The nanobody covered a surface of a DUF1488 family protein from an unclassified Burkholderia, where an N-terminal strand and its adjoining loops lie beside a helix bearing both acidic and hydrophobic side chains. All structures were computed, as was every verdict on whether a substitution strengthened binding, weakened it or left it alone.

Target sequence: MDRSSLVWAGVPHSSDGVVFQIQVGRGLQRFHIPRSILERAFDLERLASDARQIECFYEHLAPILAVARKARSIAKADTVSLKVADFVRTGSAWTGQDSWVVTR

Starting nanobody: QVQLVESGGGLVQAGGSLRLSCAASGFTFSKAIMHWYRQAPGKEREWVAAIISISGSTHYADSVKGRFTISRDNAKNTVYLQMNSLKPEDTAVYYCNVQKDIRDLSGDGYWGQGTQVTVSA

A model of the two together, with the target as the first chain:
């Protein structure tokens, strides 16, 4: 719903996905979407460049932010890592895309 | 030292067009992500569009897809937002934001002062 809450996004030096921050109420929360999720849930090509990773992130920003808002902040972690399971259910329900063909 | 100056806002009737500009100085765009955000009175700031300098790819919020176009002129260090088919709900202060490098995780983006867009019915 509130995609406008994205503050920034970037690719970590490890090249493992995208780290991003959203505004949650008055506070900020960092998240990490690993490269493996971009590959498995959003069809990012293997060995994709940093530019391709961030493009993929923006191309699918709405479902990524929706999942991030549902993920609980872990008390011991400044950065919440998203999981593949979070997207399979939400991607099929929320994308409004024809990318989800269950019968196949 | 980084400065961003938005311009091009104004009052326009529904269905009209405006072109916003964001002139940047103090850095080069080569690795940057440039954004437009907007904030309507009483609402949270909303992301509108992004352009990723290294590839030139563009991305849009669903609410503006097909109506708005983000572009850049690297020689002038300027980012544009062409807004067509404007609606009253597009009324907001529009902000330019620059993140200097896609690999910068500091969160220290740069913001302009904003330019008012008002769309009358």
């Amino acid at each position: 719903m509130d995609r406008s809450s994205l503050v920034w996004a970037g690719v970590p030096h490890s090249s493992d996905g995208v780290v991003f921050q959203i505004q949650v109420g008055r506070g900020l929360q960092r998240f990490h979407i690993p490269r493996s999720i971009l590959e498995r849930a959003f069809d990012l090509e293997r060995l994709a460049s940093d530019a391709r990773q961030i493009e993929c992130f923006y191309e699918h920003l709405a479902p990524i932010l929706a999942v991030a808002r549902k993920a609980r902040s872990i008390a011991k972690a400044d950065t919440v890592s998203l999981k593949v399971a979070d997207f399979v259910r939400t991607g099929s329900a929320w994308t409004g895309q024809d990318s989800w063909v269950v019968t196949r | 030292q980084v400065q961003l100056v938005e311009s091009g806002g104004g009052l326009v009737q529904a269905g009209g067009s405006l072109r916003l500009s964001c002139a940047a100085s103090g850095f080069t765009f080569s690795k940057a992500i440039m954004h437009w955000y907007r904030q309507a009175p009483g609402k949270e700031r909303e992301w509108v569009a992004a352009i990723i300098s290294i590839s030139g790819s563009t991305h849009y919020a669903d609410s503006v897809k097909g109506r708005f176009t983000i572009s850049r002129d690297n020689a002038k260090n300027t980012v544009y937002l062409q807004m067509n088919s404007l609606k009253p709900e597009d009324t907001a202060v529009y902000y330019c934001n620059v993140q200097k490098d896609i690999r910068d995780l500091s969160g220290d983006g740069y913001w302009g002062q904003g330019t008012q867009v008002t769309v009358s019915a």

Residues are numbered sequentially along each chain, without an antibody numbering scheme. Initially, the binder's CDR1, CDR2 and framework W47 gathered around target Y58 and its helical neighbours, while CDR3 followed the strand and loop from target W8 to P12. Each candidate was made from the running best and compared with it.

## Candidate 1: A50T, S57G and G107E

The combination of A50T, S57G and G107E ranked lower than the starting design. In CDR2, threonine lay against target Y58 as alanine had, but glycine gave up most of serine's contact with target E55. CDR3 position 107 only grazed target W8 before and after. No substitution could be blamed individually.

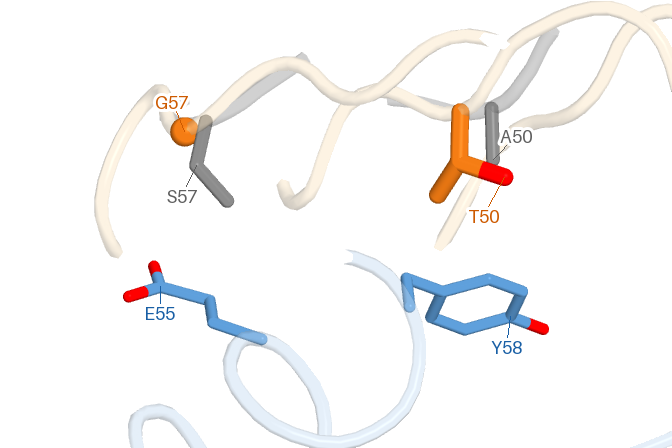
Binder A50T and S57G near target E55 and Y58, with old side chains gray, new ones orange and target residues blue. Each close-up shows one of several predicted models, with close polar atoms joined by dashes; the description keeps to bonds found in a majority of the models.

## Candidate 2: Q99L, I102P and G107P

Placing Q99L, I102P and G107P in CDR3 was expected to hurt greatly, and the complex could not be placed reliably. Binder Q99 had hydrogen-bonded to the backbone of target A9, and I102 had paired backbones with target V11. Leucine lacks a polar side chain and proline restricts the backbone, so any of the three could have contributed.

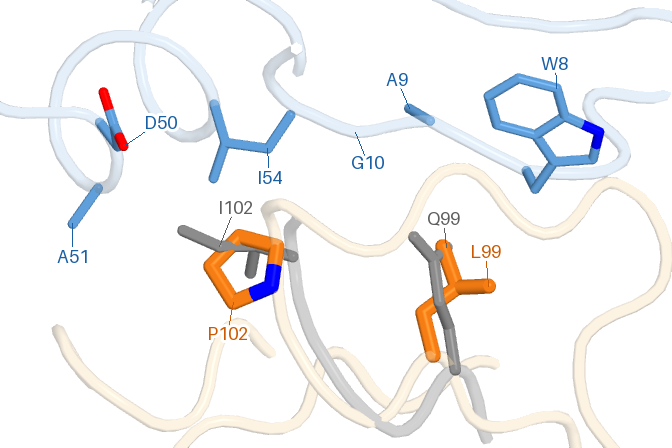
Binder I102P and Q99L with target W8, A9, G10, D50, A51 and I54.

## Candidate 3: S55N

S55N left the ranking about level. Asparagine kept this CDR2 position's hydrogen bond to target E55, suggesting that either small donor served, although binder I52 lost contact with target Y58. The starting design remained the running best.

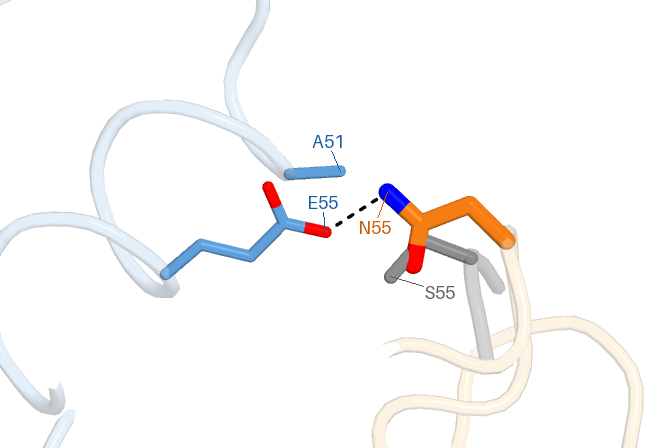
Binder S55N beside target A51 and E55.

## Candidate 4: I52K

I52K was expected to give a far weaker binder. The CDR2 isoleucine had rested against target I54, E55 and Y58, whereas lysine yielded no dependable arrangement. Despite the acid nearby, a charge was probably poorly accommodated in this largely hydrophobic contact.

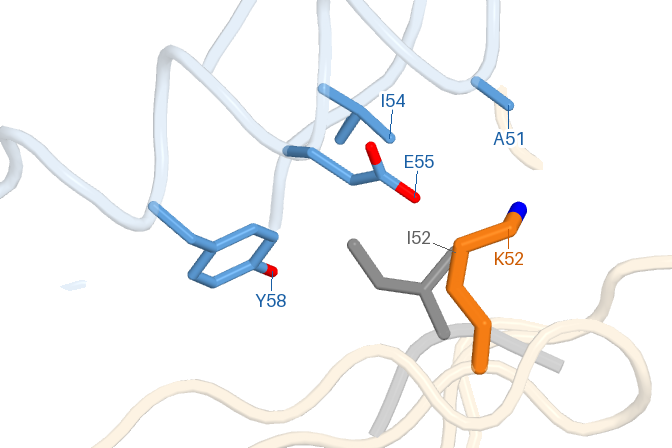
Binder I52K, laid onto the earlier design's pose, with target A51, I54, E55 and Y58.

## Candidate 5: I102V

With I102V, the design ranked higher and became the running best. Valine preserved the backbone bond to target V11 and the contacts with target D50 and I54. It no longer reached target A51, and binder I52 lost target Y58, so the contacts did not explain the gain.

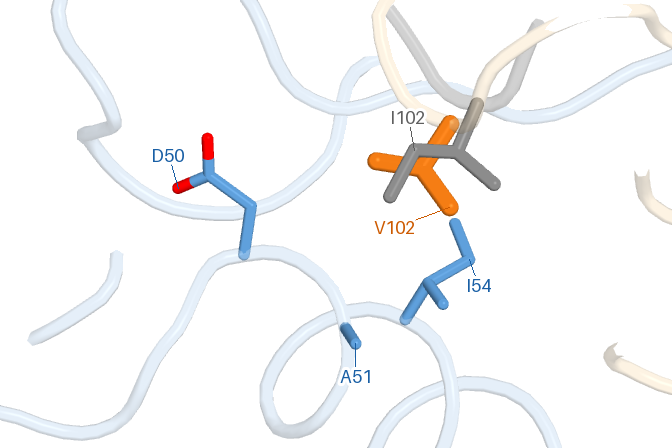
Binder I102V against target D50, A51 and I54.

## Candidate 6: L105I

L105I was expected neither to help nor to hurt, and was not retained. Both isomers lay against target W8, G10 and P12, with isoleucine also reaching V11. This CDR3 site apparently accepted either aliphatic shape.

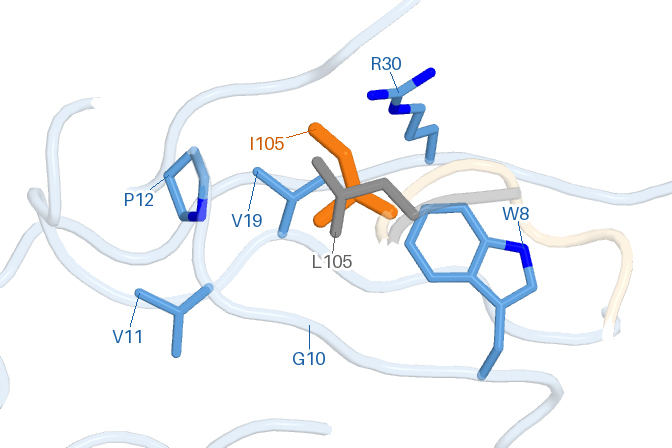
Binder L105I among target W8, G10, V11, P12, V19 and R30.

## Candidate 7: S55G

A weaker binder was expected from S55G. Removing the hydroxyl abolished the hydrogen bond to target E55 and left no persistent contact. Given that asparagine had been tolerated, the result pointed to the value of a donor here.

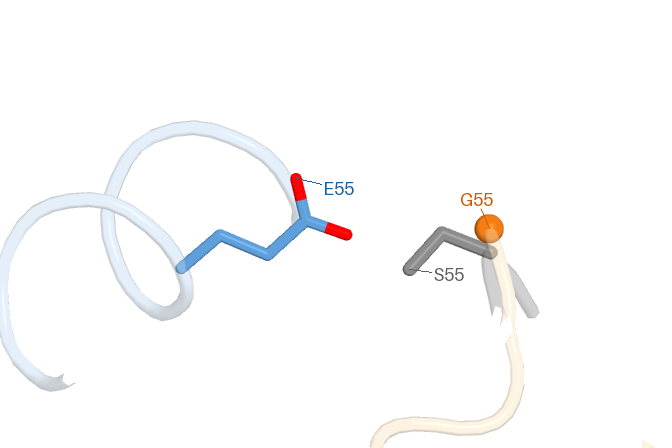
Binder S55G beside target E55.

## Candidate 8: I54V, S55I and R103L

Together, I54V, S55I and R103L ranked far lower. Binder V54 moved closer to target A51, but I55 exchanged the hydrogen bond to target E55 for nonpolar contact. In CDR3, L103 touched target V11 and D50 without arginine's salt bridge to D50. Leaving these acids without their partners plausibly outweighed the new hydrogen bonds elsewhere.

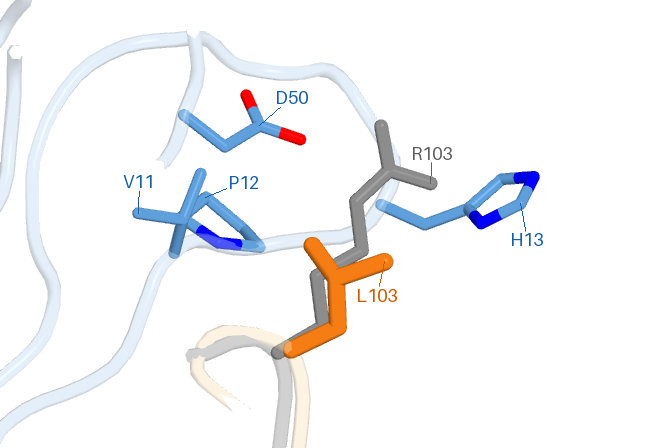
Binder R103L with target V11, P12, H13 and D50.

## Candidate 9: V102W

V102W was expected to hurt. Tryptophan retained the backbone bond to target V11, but leaned on target V11 and A51 instead of D50 and I54. The indole was probably too bulky for the space valine had occupied.

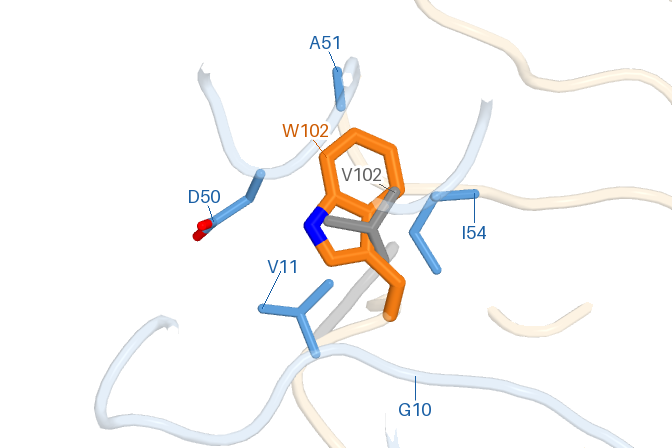
Binder V102W with target G10, V11, D50, A51 and I54.

## Candidate 10: S57D

The ranking fell far lower with S57D, and the binder's placement became uncertain. In the running best, serine had hydrogen-bonded to target E55. Aspartate replaced that donor with a negative charge, which the glutamate would likely repel.

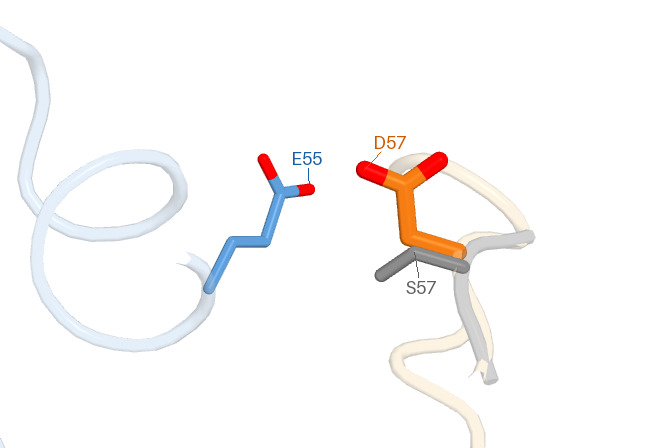
Binder S57D beside target E55.

## Candidate 11: I52M, V102I and R103H

I52M, V102I and R103H were expected to produce a stronger binder, and all were carried into the new running best. Methionine traded target I54 for Y58 while keeping E55, and the restored isoleucine made the same contacts as valine. Histidine replaced the salt bridge to target D50 with a hydrogen bond and added contacts with target V11 and H13. Binder H59 also gained a hydrogen bond to target E59. A closer overall fit was plausible, but credit could not be divided.

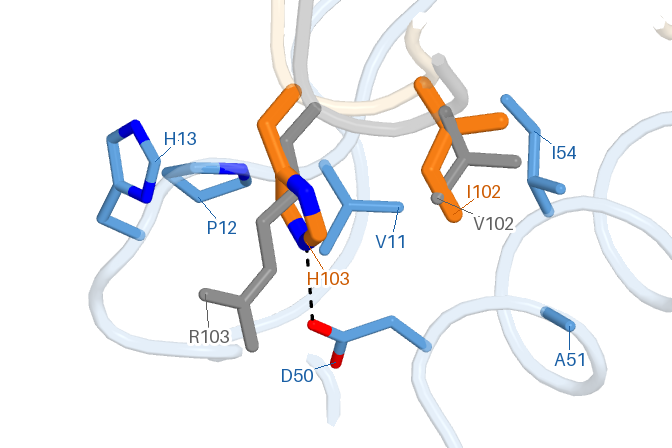
Binder V102I and R103H with target V11, P12, H13, D50, A51 and I54.

## Candidate 12: I54T, H59E and L105E

The candidate carrying I54T, H59E and L105E ranked far lower. In CDR2, T54 gained hydrogen bonding to target E55, while the new glutamate formed a salt bridge with target R3 but lost histidine's bond to target E59. Binder E105 kept target P12 and a backbone bond to R30, yet lost W8, G10 and V19. The added polar contacts apparently could not offset acids placed beside an acidic helix and on a hydrophobic patch.

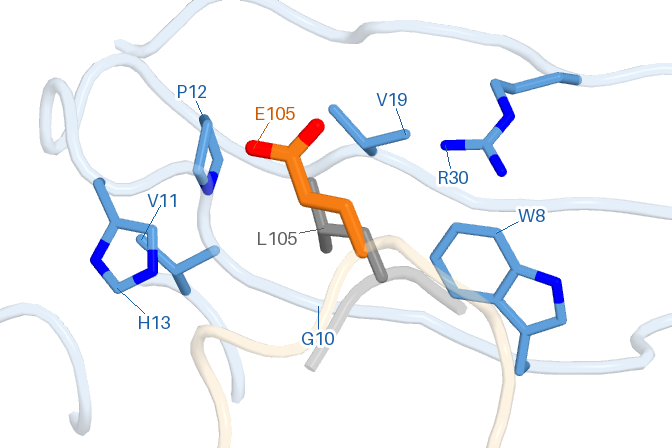
Binder L105E with target W8, G10, V11, P12, H13, V19 and R30.

## Candidate 13: G107A

G107A was expected to weaken binding. Glycine had only brushed target W8, and alanine added a faint contact with target Q21. Elsewhere, binder H59 and Q99 lost their hydrogen bonds to target E59 and Y58, respectively. Glycine may have allowed a CDR3 conformation that even a methyl group disturbed.

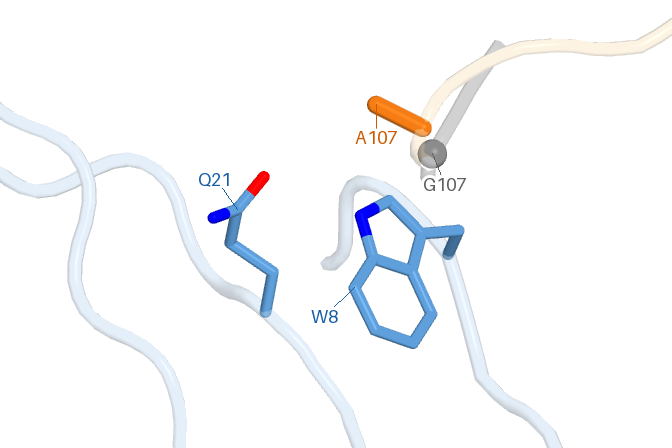
Binder G107A near target W8 and Q21.

## Candidate 14: I33K, I54V and Q99Y

A much weaker binder was expected from I33K, I54V and Q99Y, for which no trustworthy complex emerged. Binder I33, in CDR1, and I54 had made only marginal contacts, whereas Q99 had bridged the backbone of target A9 and target Y58. Losing that bridge or burying a lysine could each have been costly.

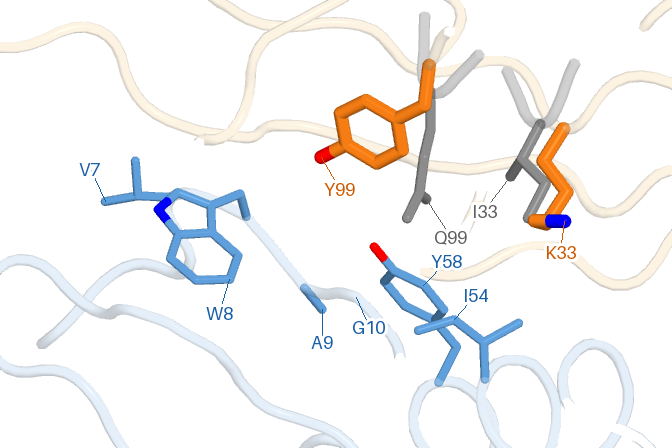
Binder Q99Y and I33K with target V7, W8, A9, G10, I54 and Y58.

## Candidate 15: S57F

S57F ranked lower. Phenylalanine lay against target E55 but could not reproduce serine's hydrogen bond, and the bonds from binder H59 to target E59 and binder Q99 to target Y58 also disappeared. As with aspartate, the result suggested a preference for a small, neutral donor.

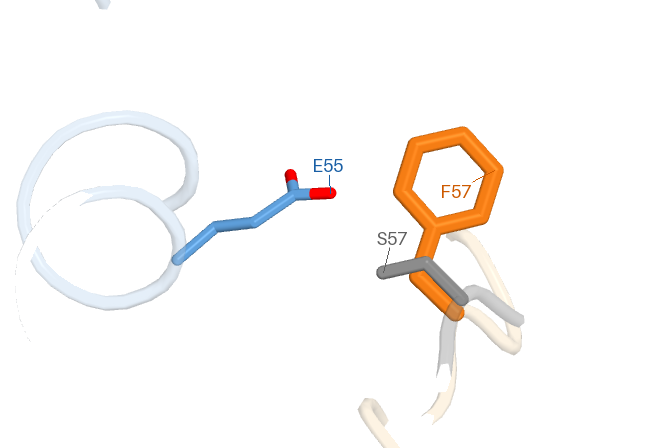
Binder S57F beside target E55.

## Candidate 16: I102P, D104S and L105P

Combining I102P, D104S and L105P was expected to hurt severely. Binder P102 retained backbone bonding to target V11, and S104 skimmed target A9 where aspartate had made no lasting contact. Binder P105 kept only target W8, losing G10, P12, V19 and the bond to R30. Despite new hydrogen bonds from binder H103 and S106, the prolines probably distorted CDR3, though their effects were not separated.

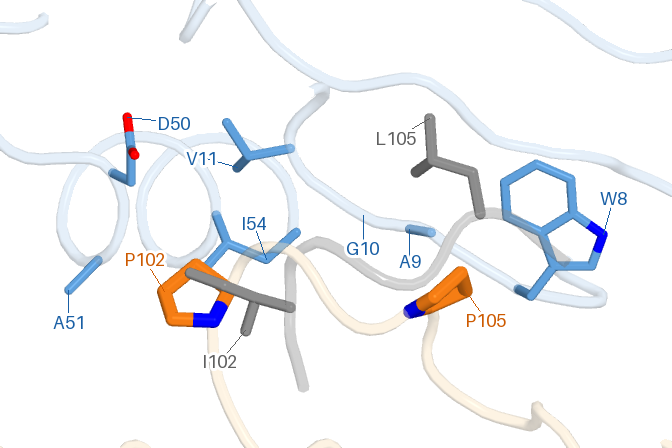
Binder I102P and L105P with target W8, A9, G10, V11, D50, A51 and I54.

## The final design and the target's preferences

Candidate 11 was the best overall and ranked far higher than the start, with a moderately confident predicted interface. Because position 102 had returned to isoleucine, it differed only by I52M and R103H.

Final nanobody: QVQLVESGGGLVQAGGSLRLSCAASGFTFSKAIMHWYRQAPGKEREWVAAIMSISGSTHYADSVKGRFTISRDNAKNTVYLQMNSLKPEDTAVYYCNVQKDIHDLSGDGYWGQGTQVTVSA

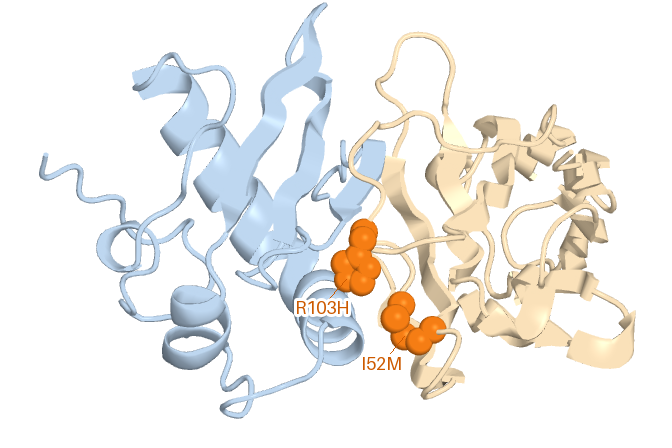
The final complex, with the target pale blue, the binder pale orange and side chains that differ from the start as orange spheres.

Along the helix, the predictions favored an uncharged hydrophobic residue at binder position 52, which joined H35, W47 and H59 around target Y58. The helix's acids were best met by hydrogen-bond donors: serine or asparagine at binder position 55 and serine at 57 for target E55, with histidines at 59 and 103 for target E59 and D50. The histidines were assessed only within combined substitutions.

Along the strand, the favored designs kept the hydrogen bonds from binder Y37 and Q99 to the target backbone, valine or isoleucine at 102, leucine or isoleucine at 105, and glycine at 107. The predictions argued against lysine at 52, an acid or aromatic ring at 57, loss of the donor at 55, and bulk at 102. Less directly, they also disfavored prolines in CDR3 and a charge on the hydrophobic patch around target W8.